# Designing a minibinder against an Echinococcus calcium-binding protein

The target was a calcium-binding protein from Echinococcus, possibly a single domain of it.

Target sequence: MHIYHRIERALSTLLSTTNMPSAVEAFLQSVDKDGSGTIDTKELLAALGESGLDEKLVQEFINEHDKDHDGQLNLKELKDFLASCGCL

Starting binder: QSKKKRIRKALIGYKIMKKVAKINIQQILNTIDLVEELLKDEETEMSKEELEAIKNSLEKTIEDIKKKIKEMEKEVKKMLKNQ

Computed backbone of the complex, before any changes:
Amino acid sequence: MHIYHRIERALSTLLSTTNMPSAVEAFLQSVDKDGSGTIDTKELLAALGESGLDEKLVQEFINEHDKDHDGQLNLKELKDFLASCGCL
Amino acid sequence: QSKKKRIRKALIGYKIMKKVAKINIQQILNTIDLVEELLKDEETEMSKEELEAIKNSLEKTIEDIKKKIKEMEKEVKKMLKNQ
């Protein structure tokens, strides 16, 4: 077994994911229940719901950042939001 | 009006980044587990010093992620107090 090869691949992947766009993609994939590549209001609220956010706040957030007006956030829109609020 | 909008953005942004950071930290912890297994294996081709340097770099990355999240939490709390 070539455990060194597994470590090298994991390290290469990790270095890629410490880049914020890769971590954002992993988040999108973790909450994207229908495999669409986007997050709707319900999915985002469920991912954040422990925090006491309500659906109206999340809906308004999606509407503000949804330039395609399809009621969903894609990876680009999520990255643009995080950049605009200084989280990157 | 625009101050309330900015606070809402910051709160949602912080919560999203906290979830993203949790995912990233778990991936790093899984990699540290593999490095620790290599440190126990006397047949490994990588030197003990190389493996320890990789582990230390990964642990520092985790601490840097945690620090950034704490800084964002501090800013959100400050914004909530000043409204």

All structures and effects on binding described here were computed, and none was measured.

## Round 1: Ile12Ala and Asn24Gln

Ile12Ala with Asn24Gln lowered predicted affinity, so the starting binder remained the parent sequence. In its first helix, Ile12 had rested against target Phe61, while Asn24 only grazed target Thr17 and Thr18. The variant could not be placed reliably. Losing hydrophobic bulk at position 12 was a plausible cause, though the mutations were not tested separately.

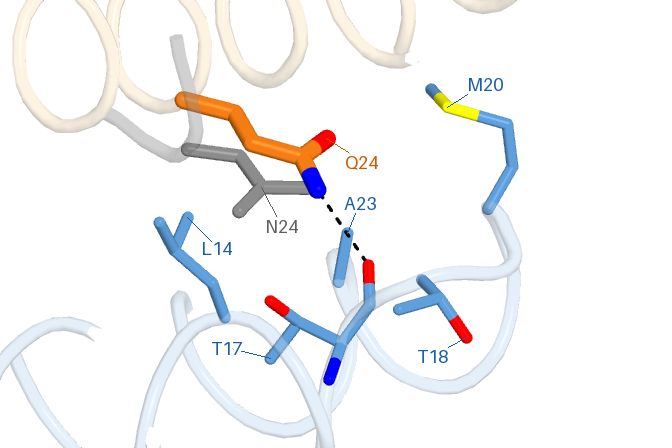
Asn24Gln near target Thr17, Thr18 and Met20, with the old side chain gray, the new one orange and target residues blue. The close-ups each come from a single predicted structure, whose polar contacts are dashed; the discussion ignores those that don't recur across predictions.

## Round 2: Lys9Arg

With Lys9Arg, the design was predicted to bind far more tightly and became the parent sequence. The first-helix lysine had lain against target His65 and Phe81. Arginine kept the Phe81 contact, formed a salt bridge with target Glu64 and hydrogen-bonded to His65 and Ser84. Its broad guanidinium group can reach several polar partners at once, which probably explained the gain.

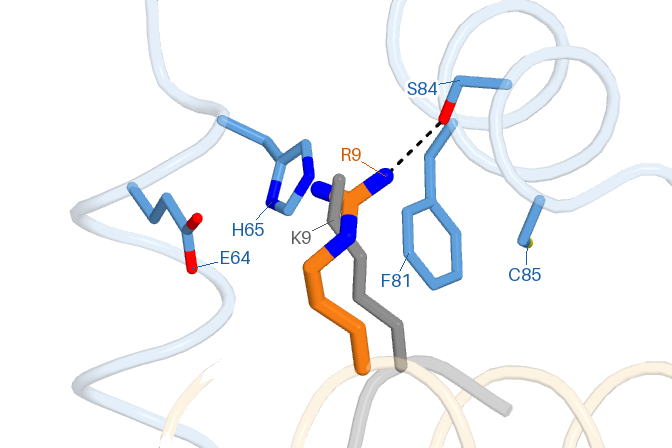
Lys9Arg among target Glu64, His65, Phe81 and Ser84.

## Round 3: Met17Phe, Leu38Ala and Glu43Pro

Combining Met17Phe, Leu38Ala and Glu43Pro gave what was expected to be a much weaker binder, and all were dropped. Phe17 kept methionine's contacts with target Met20 and Cys87 but lost Leu82. Ala38 traded target Ile7 for Ile3 and Tyr4, and in the binder's loop, Pro43 gave up glutamate's hydrogen bond to Tyr4. Any of these losses could have mattered.

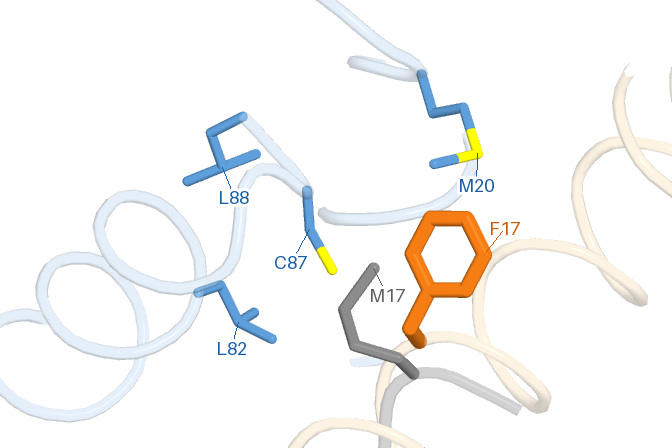
Met17Phe beside target Met20, Leu82 and Cys87.

## Round 4: Ile16Thr and Met17Ala

Predicted affinity fell sharply with Ile16Thr and Met17Ala, leaving the parent sequence in place. Ile16 had nestled among target Phe27, Leu44, Leu48, Leu78 and Leu82, with binder Met17 alongside. No dependable pose emerged for the variant. Smaller side chains, one of them polar, probably left this oily pocket poorly filled.

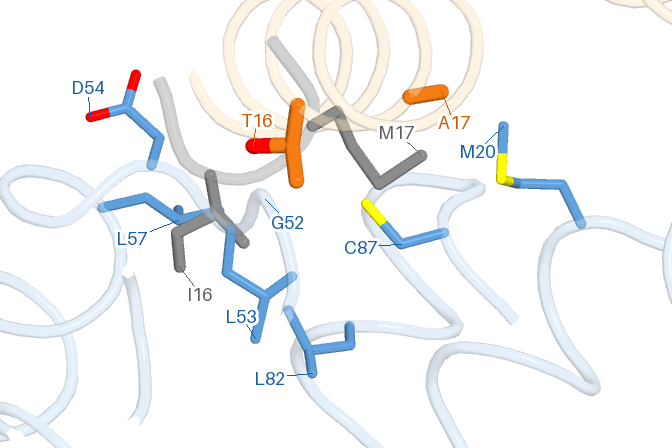
Ile16Thr and Met17Ala, shown with target Met20, Leu53, Leu57, Leu82 and Cys87.

## Round 5: Asp41Ser

Asp41Ser left predicted affinity about the same and was not kept. This loop residue still touched target Tyr4 but no longer hydrogen-bonded to it, suggesting that the bond contributed little.

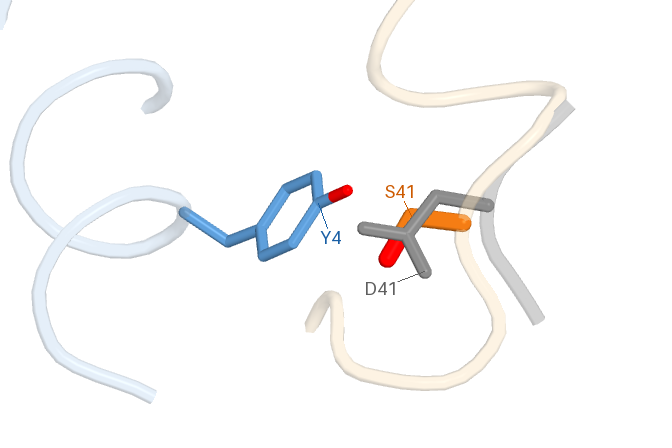
Asp41Ser next to target Tyr4.

## Round 6: Asn24Asp and Leu38Asn

The variant carrying Asn24Asp and Leu38Asn was predicted to bind much more weakly and was discarded. Asp24 retained target Ala23 but lost Met20, and Asn38 still met target Ile7. The binder also shifted, pulling its Leu34 off target Ala10 and Leu11. Both mutations put more polar groups against nonpolar surfaces, where shedding water is costly.

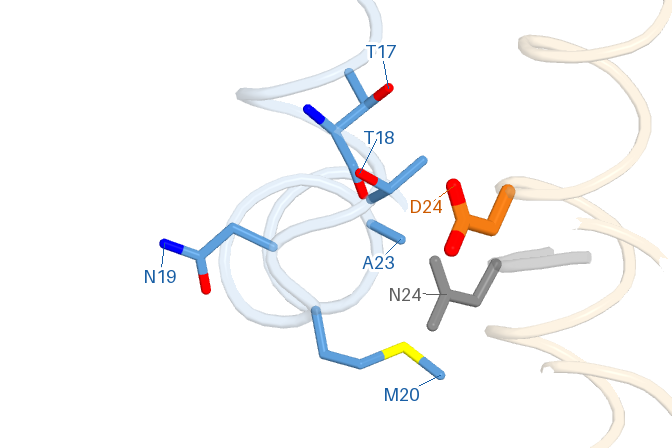
Asn24Asp near target Met20 and Ala23.

## Round 7: Lys15Leu, Asn24Leu and Thr31Ala

Lys15Leu, Asn24Leu and Thr31Ala together raised predicted affinity, making this the parent sequence. At binder position 15, leucine gave up lysine's hydrogen bond to the backbone of target Ser51 and lay against Leu48, Glu50 and Leu53. Leu24 added target Thr18 and Asn19 to its Met20 and Ala23 contacts. Ala31 held target Leu14 but lost target Leu15. Broader hydrophobic packing may have helped, although no single mutation could be credited.

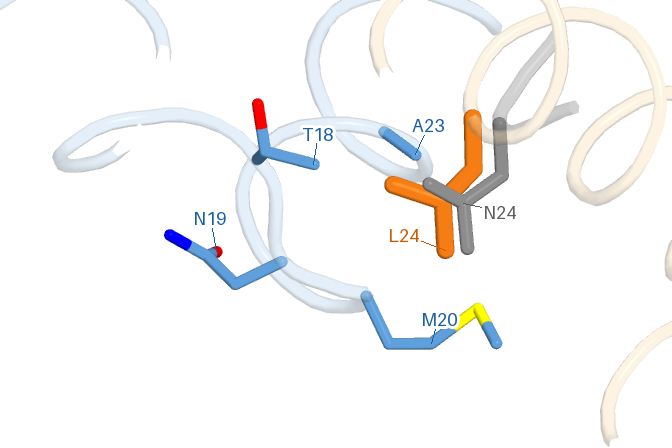
Asn24Leu against target Thr18, Asn19, Met20 and Ala23.

## Round 8: Gly13Tyr, Leu38Asn and Glu45Asn

A much weaker binder was expected from Gly13Tyr, Leu38Asn and Glu45Asn, so none was retained. Gly13 had scarcely reached target Phe81, whereas tyrosine pressed against Phe81, Leu82 and Cys85. Asn38 lost target Glu8, and the loop's Asn45 left Glu8 for Tyr4. The pose moved, and binder Leu34 again lost target Ala10 and Leu11. The bulky ring may have displaced the helix, but Leu38Asn had accompanied a similar shift in round 6.

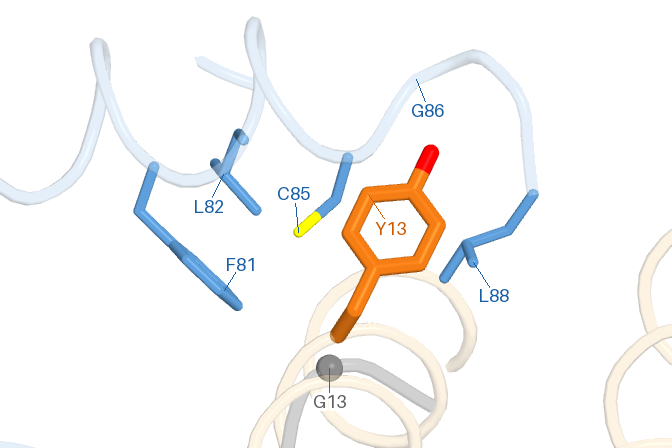
Gly13Tyr facing target Phe81, Leu82 and Cys85.

## Round 9: Gly13Ala and Glu45Thr

Gly13Ala plus Glu45Thr was predicted to bind more tightly and became the parent sequence. Alanine, which also favors helices more than glycine does, settled against target Phe81 and Cys85. Glu45 had placed a negative charge near target Glu8. Threonine removed that repulsion, preserved the backbone hydrogen bond and added a side-chain one. Binder Lys18 also gained a salt bridge with target Glu50. Either mutation, or both, could have supplied the benefit.

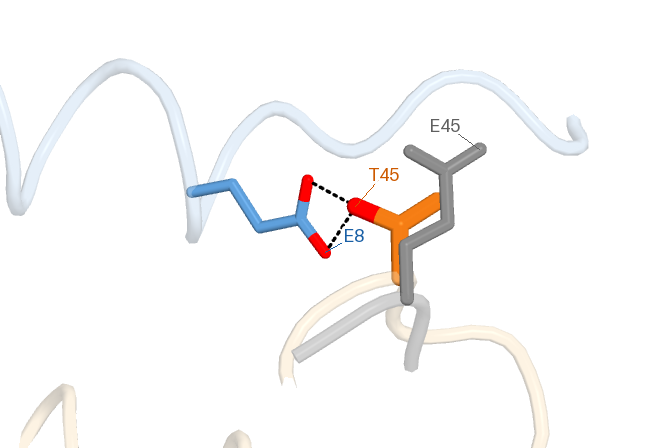
Glu45Thr beside target Glu8.

## Round 10: Asn30Asp

Asn30Asp made no appreciable difference to predicted affinity, and the parent sequence stood. Both side chains merely brushed target Leu14, so the new charge probably stayed in water.

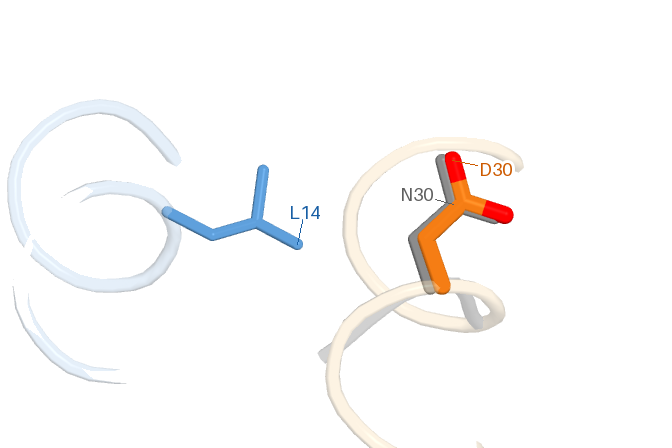
Asn30Asp near target Leu14.

## Round 11: Val20Tyr

Val20Tyr was predicted to bind far more weakly and was rejected. In the first helix, valine had fitted against target Ala23, Val24 and Phe27. With tyrosine, the binder's placement became uncertain, most likely because the ring was too large for that space.

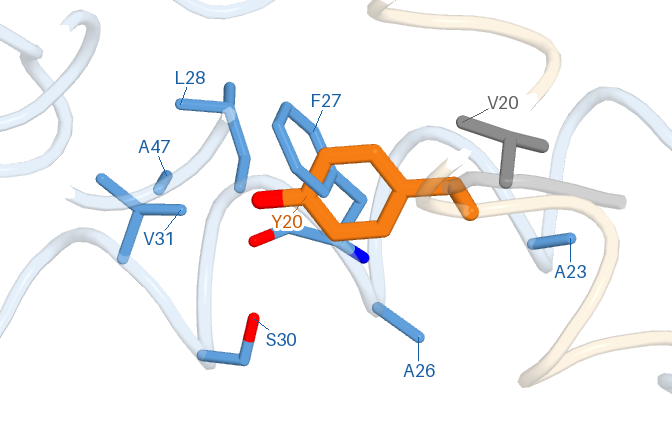
Val20Tyr laid onto the earlier design's pose, near target Ala23, Ala26 and Phe27.

## Round 12: Leu34Tyr, Glu37Leu and Asp41Gly

With Leu34Tyr, Glu37Leu and Asp41Gly, predicted affinity was essentially unchanged, and the set was not adopted. Tyr34 kept target Ala10 and Leu11 while exchanging Ile7 for Leu14. Leu37 lost glutamate's contact with target Ile7, and position 41 stayed peripheral. This end of the helix seemed able to accommodate a ring, though gains and losses may have cancelled.

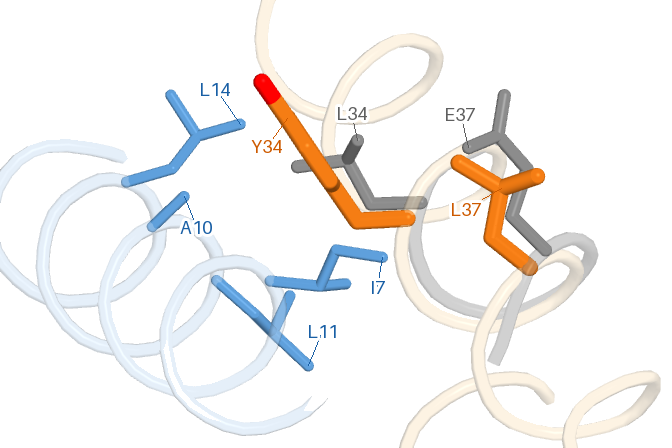
Leu34Tyr and Glu37Leu along target Ile7, Ala10, Leu11 and Leu14.

## Round 13: Val35Thr

Val35Thr was expected to bind about as well as the parent sequence, which was retained. Threonine, similar in shape but polar, loosened valine's contact with target Leu11, apparently a minor one.

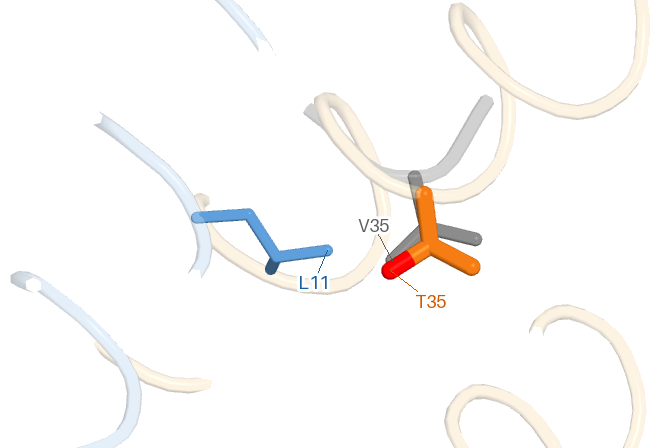
Val35Thr next to target Leu11.

## Round 14: Ile12His and Lys68Leu

Ile12His with Lys68Leu gave far lower predicted affinity and was set aside. Ile12 had covered target Leu57 and Phe61; in a shifted pose, histidine met Glu60, Phe61 and Phe81. Binder Arg8 lost its packing against target Leu57 and Phe61 and its salt bridge with Glu60. In the second helix, position 68 moved from the fringe of target Gly86 to Thr13 and Leu14. A polar ring may have suited position 12 poorly, but its effect was not isolated.

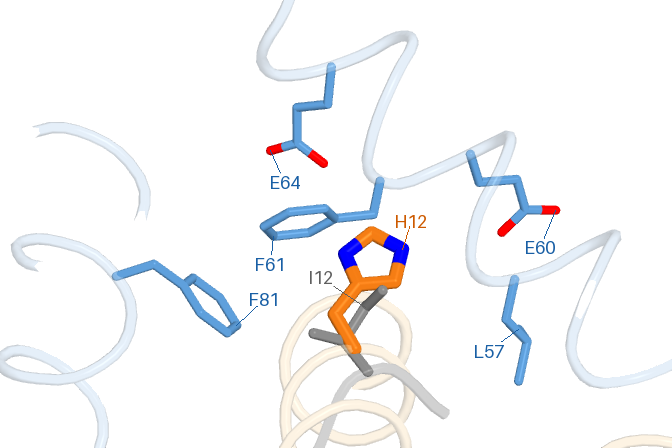
Ile12His near target Leu57, Glu60, Phe61 and Phe81, with the old binder laid onto the new pose.

## Round 15: Leu15Met, Ile16Leu and Lys68Ile

Leu15Met, Ile16Leu and Lys68Ile yielded a design predicted to bind much more weakly, so the parent sequence stayed. Met15 kept target Leu48 but lost Glu50 and Leu53. Leu16 added target Leu48 and Phe81 to Phe27 and Leu82, while Ile68 made no lasting contact. Side-chain shape may have mattered, but the contacts did not explain so large a drop.

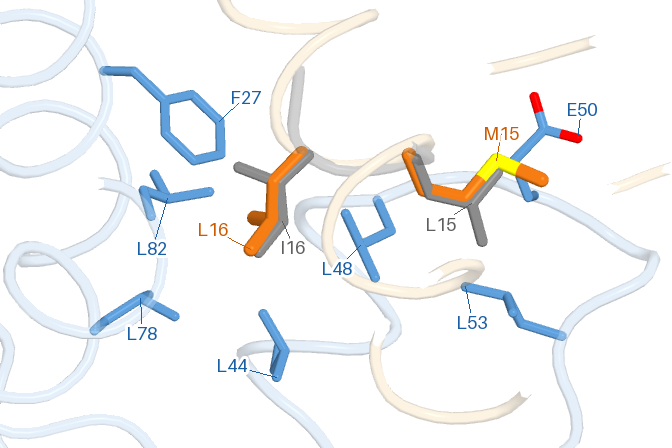
Ile16Leu and Leu15Met among target Phe27, Leu48, Glu50, Leu53 and Leu82.

## Round 16: Lys18Arg and Lys68Met

Lys18Arg and Lys68Met had little effect on predicted affinity and were not carried forward. Arginine simply reproduced lysine's salt bridge with target Glu50, and Met68 reached target Met20 without evident benefit.

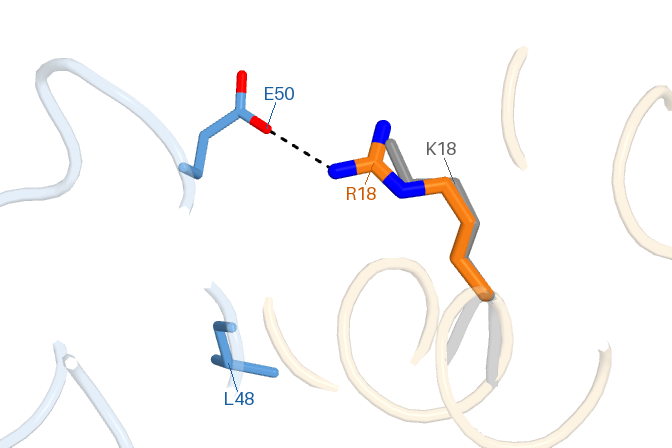
Lys18Arg near target Leu48 and Glu50.

## The final design

The best design came from round 9 and carried Lys9Arg, Gly13Ala, Lys15Leu, Asn24Leu, Thr31Ala and Glu45Thr. It was predicted to bind far more tightly than the starting binder, with a confidently modelled interface.

Final binder: QSKKKRIRRALIAYLIMKKVAKILIQQILNAIDLVEELLKDEETTMSKEELEAIKNSLEKTIEDIKKKIKEMEKEVKKMLKNQ

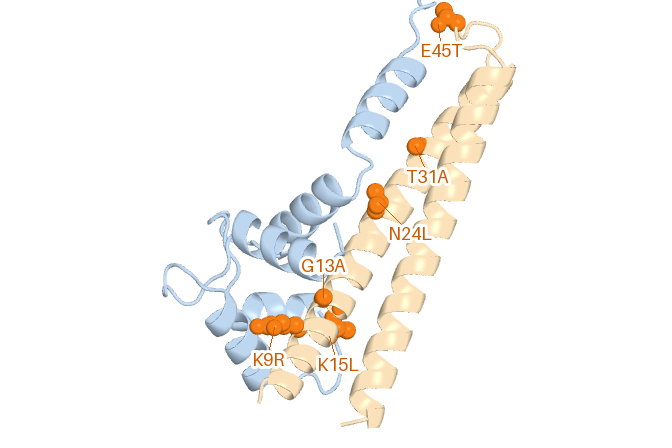
The final complex, with the target pale blue, the binder pale orange and side chains that differ from the start as orange spheres.

## What this target wants from a binder

The predictions favored a first helix with a closely fitted hydrophobic face: binder Ile12 on target Leu57 and Phe61, Ile16 and Met17 around target Leu82, and compact Val20 against target Phe27. Leucines at binder positions 15 and 24 and alanines at 13 and 31 belonged to improved combinations, while Leu34 and Leu38 extended the face toward target Ile7.

Around that face, the models favored positive residues opposite target acids: Arg8 by Glu60 and Glu64, lysine or arginine at 18 by Glu50, and Arg9 by Glu64, the only gain traced to a single mutation. Opposite target Glu8, a neutral hydrogen-bonding Thr45 appeared preferable to glutamate. Binder positions 30, 35 and 41 tolerated the changes tried.

The clearest thing to avoid was a bulky ring at position 20. On the less certain evidence of combined mutations, the predictions also disfavored shrinking or reshaping positions 12, 16 and 17, tyrosine at 13, a negative charge at 24, and small or polar residues at 38.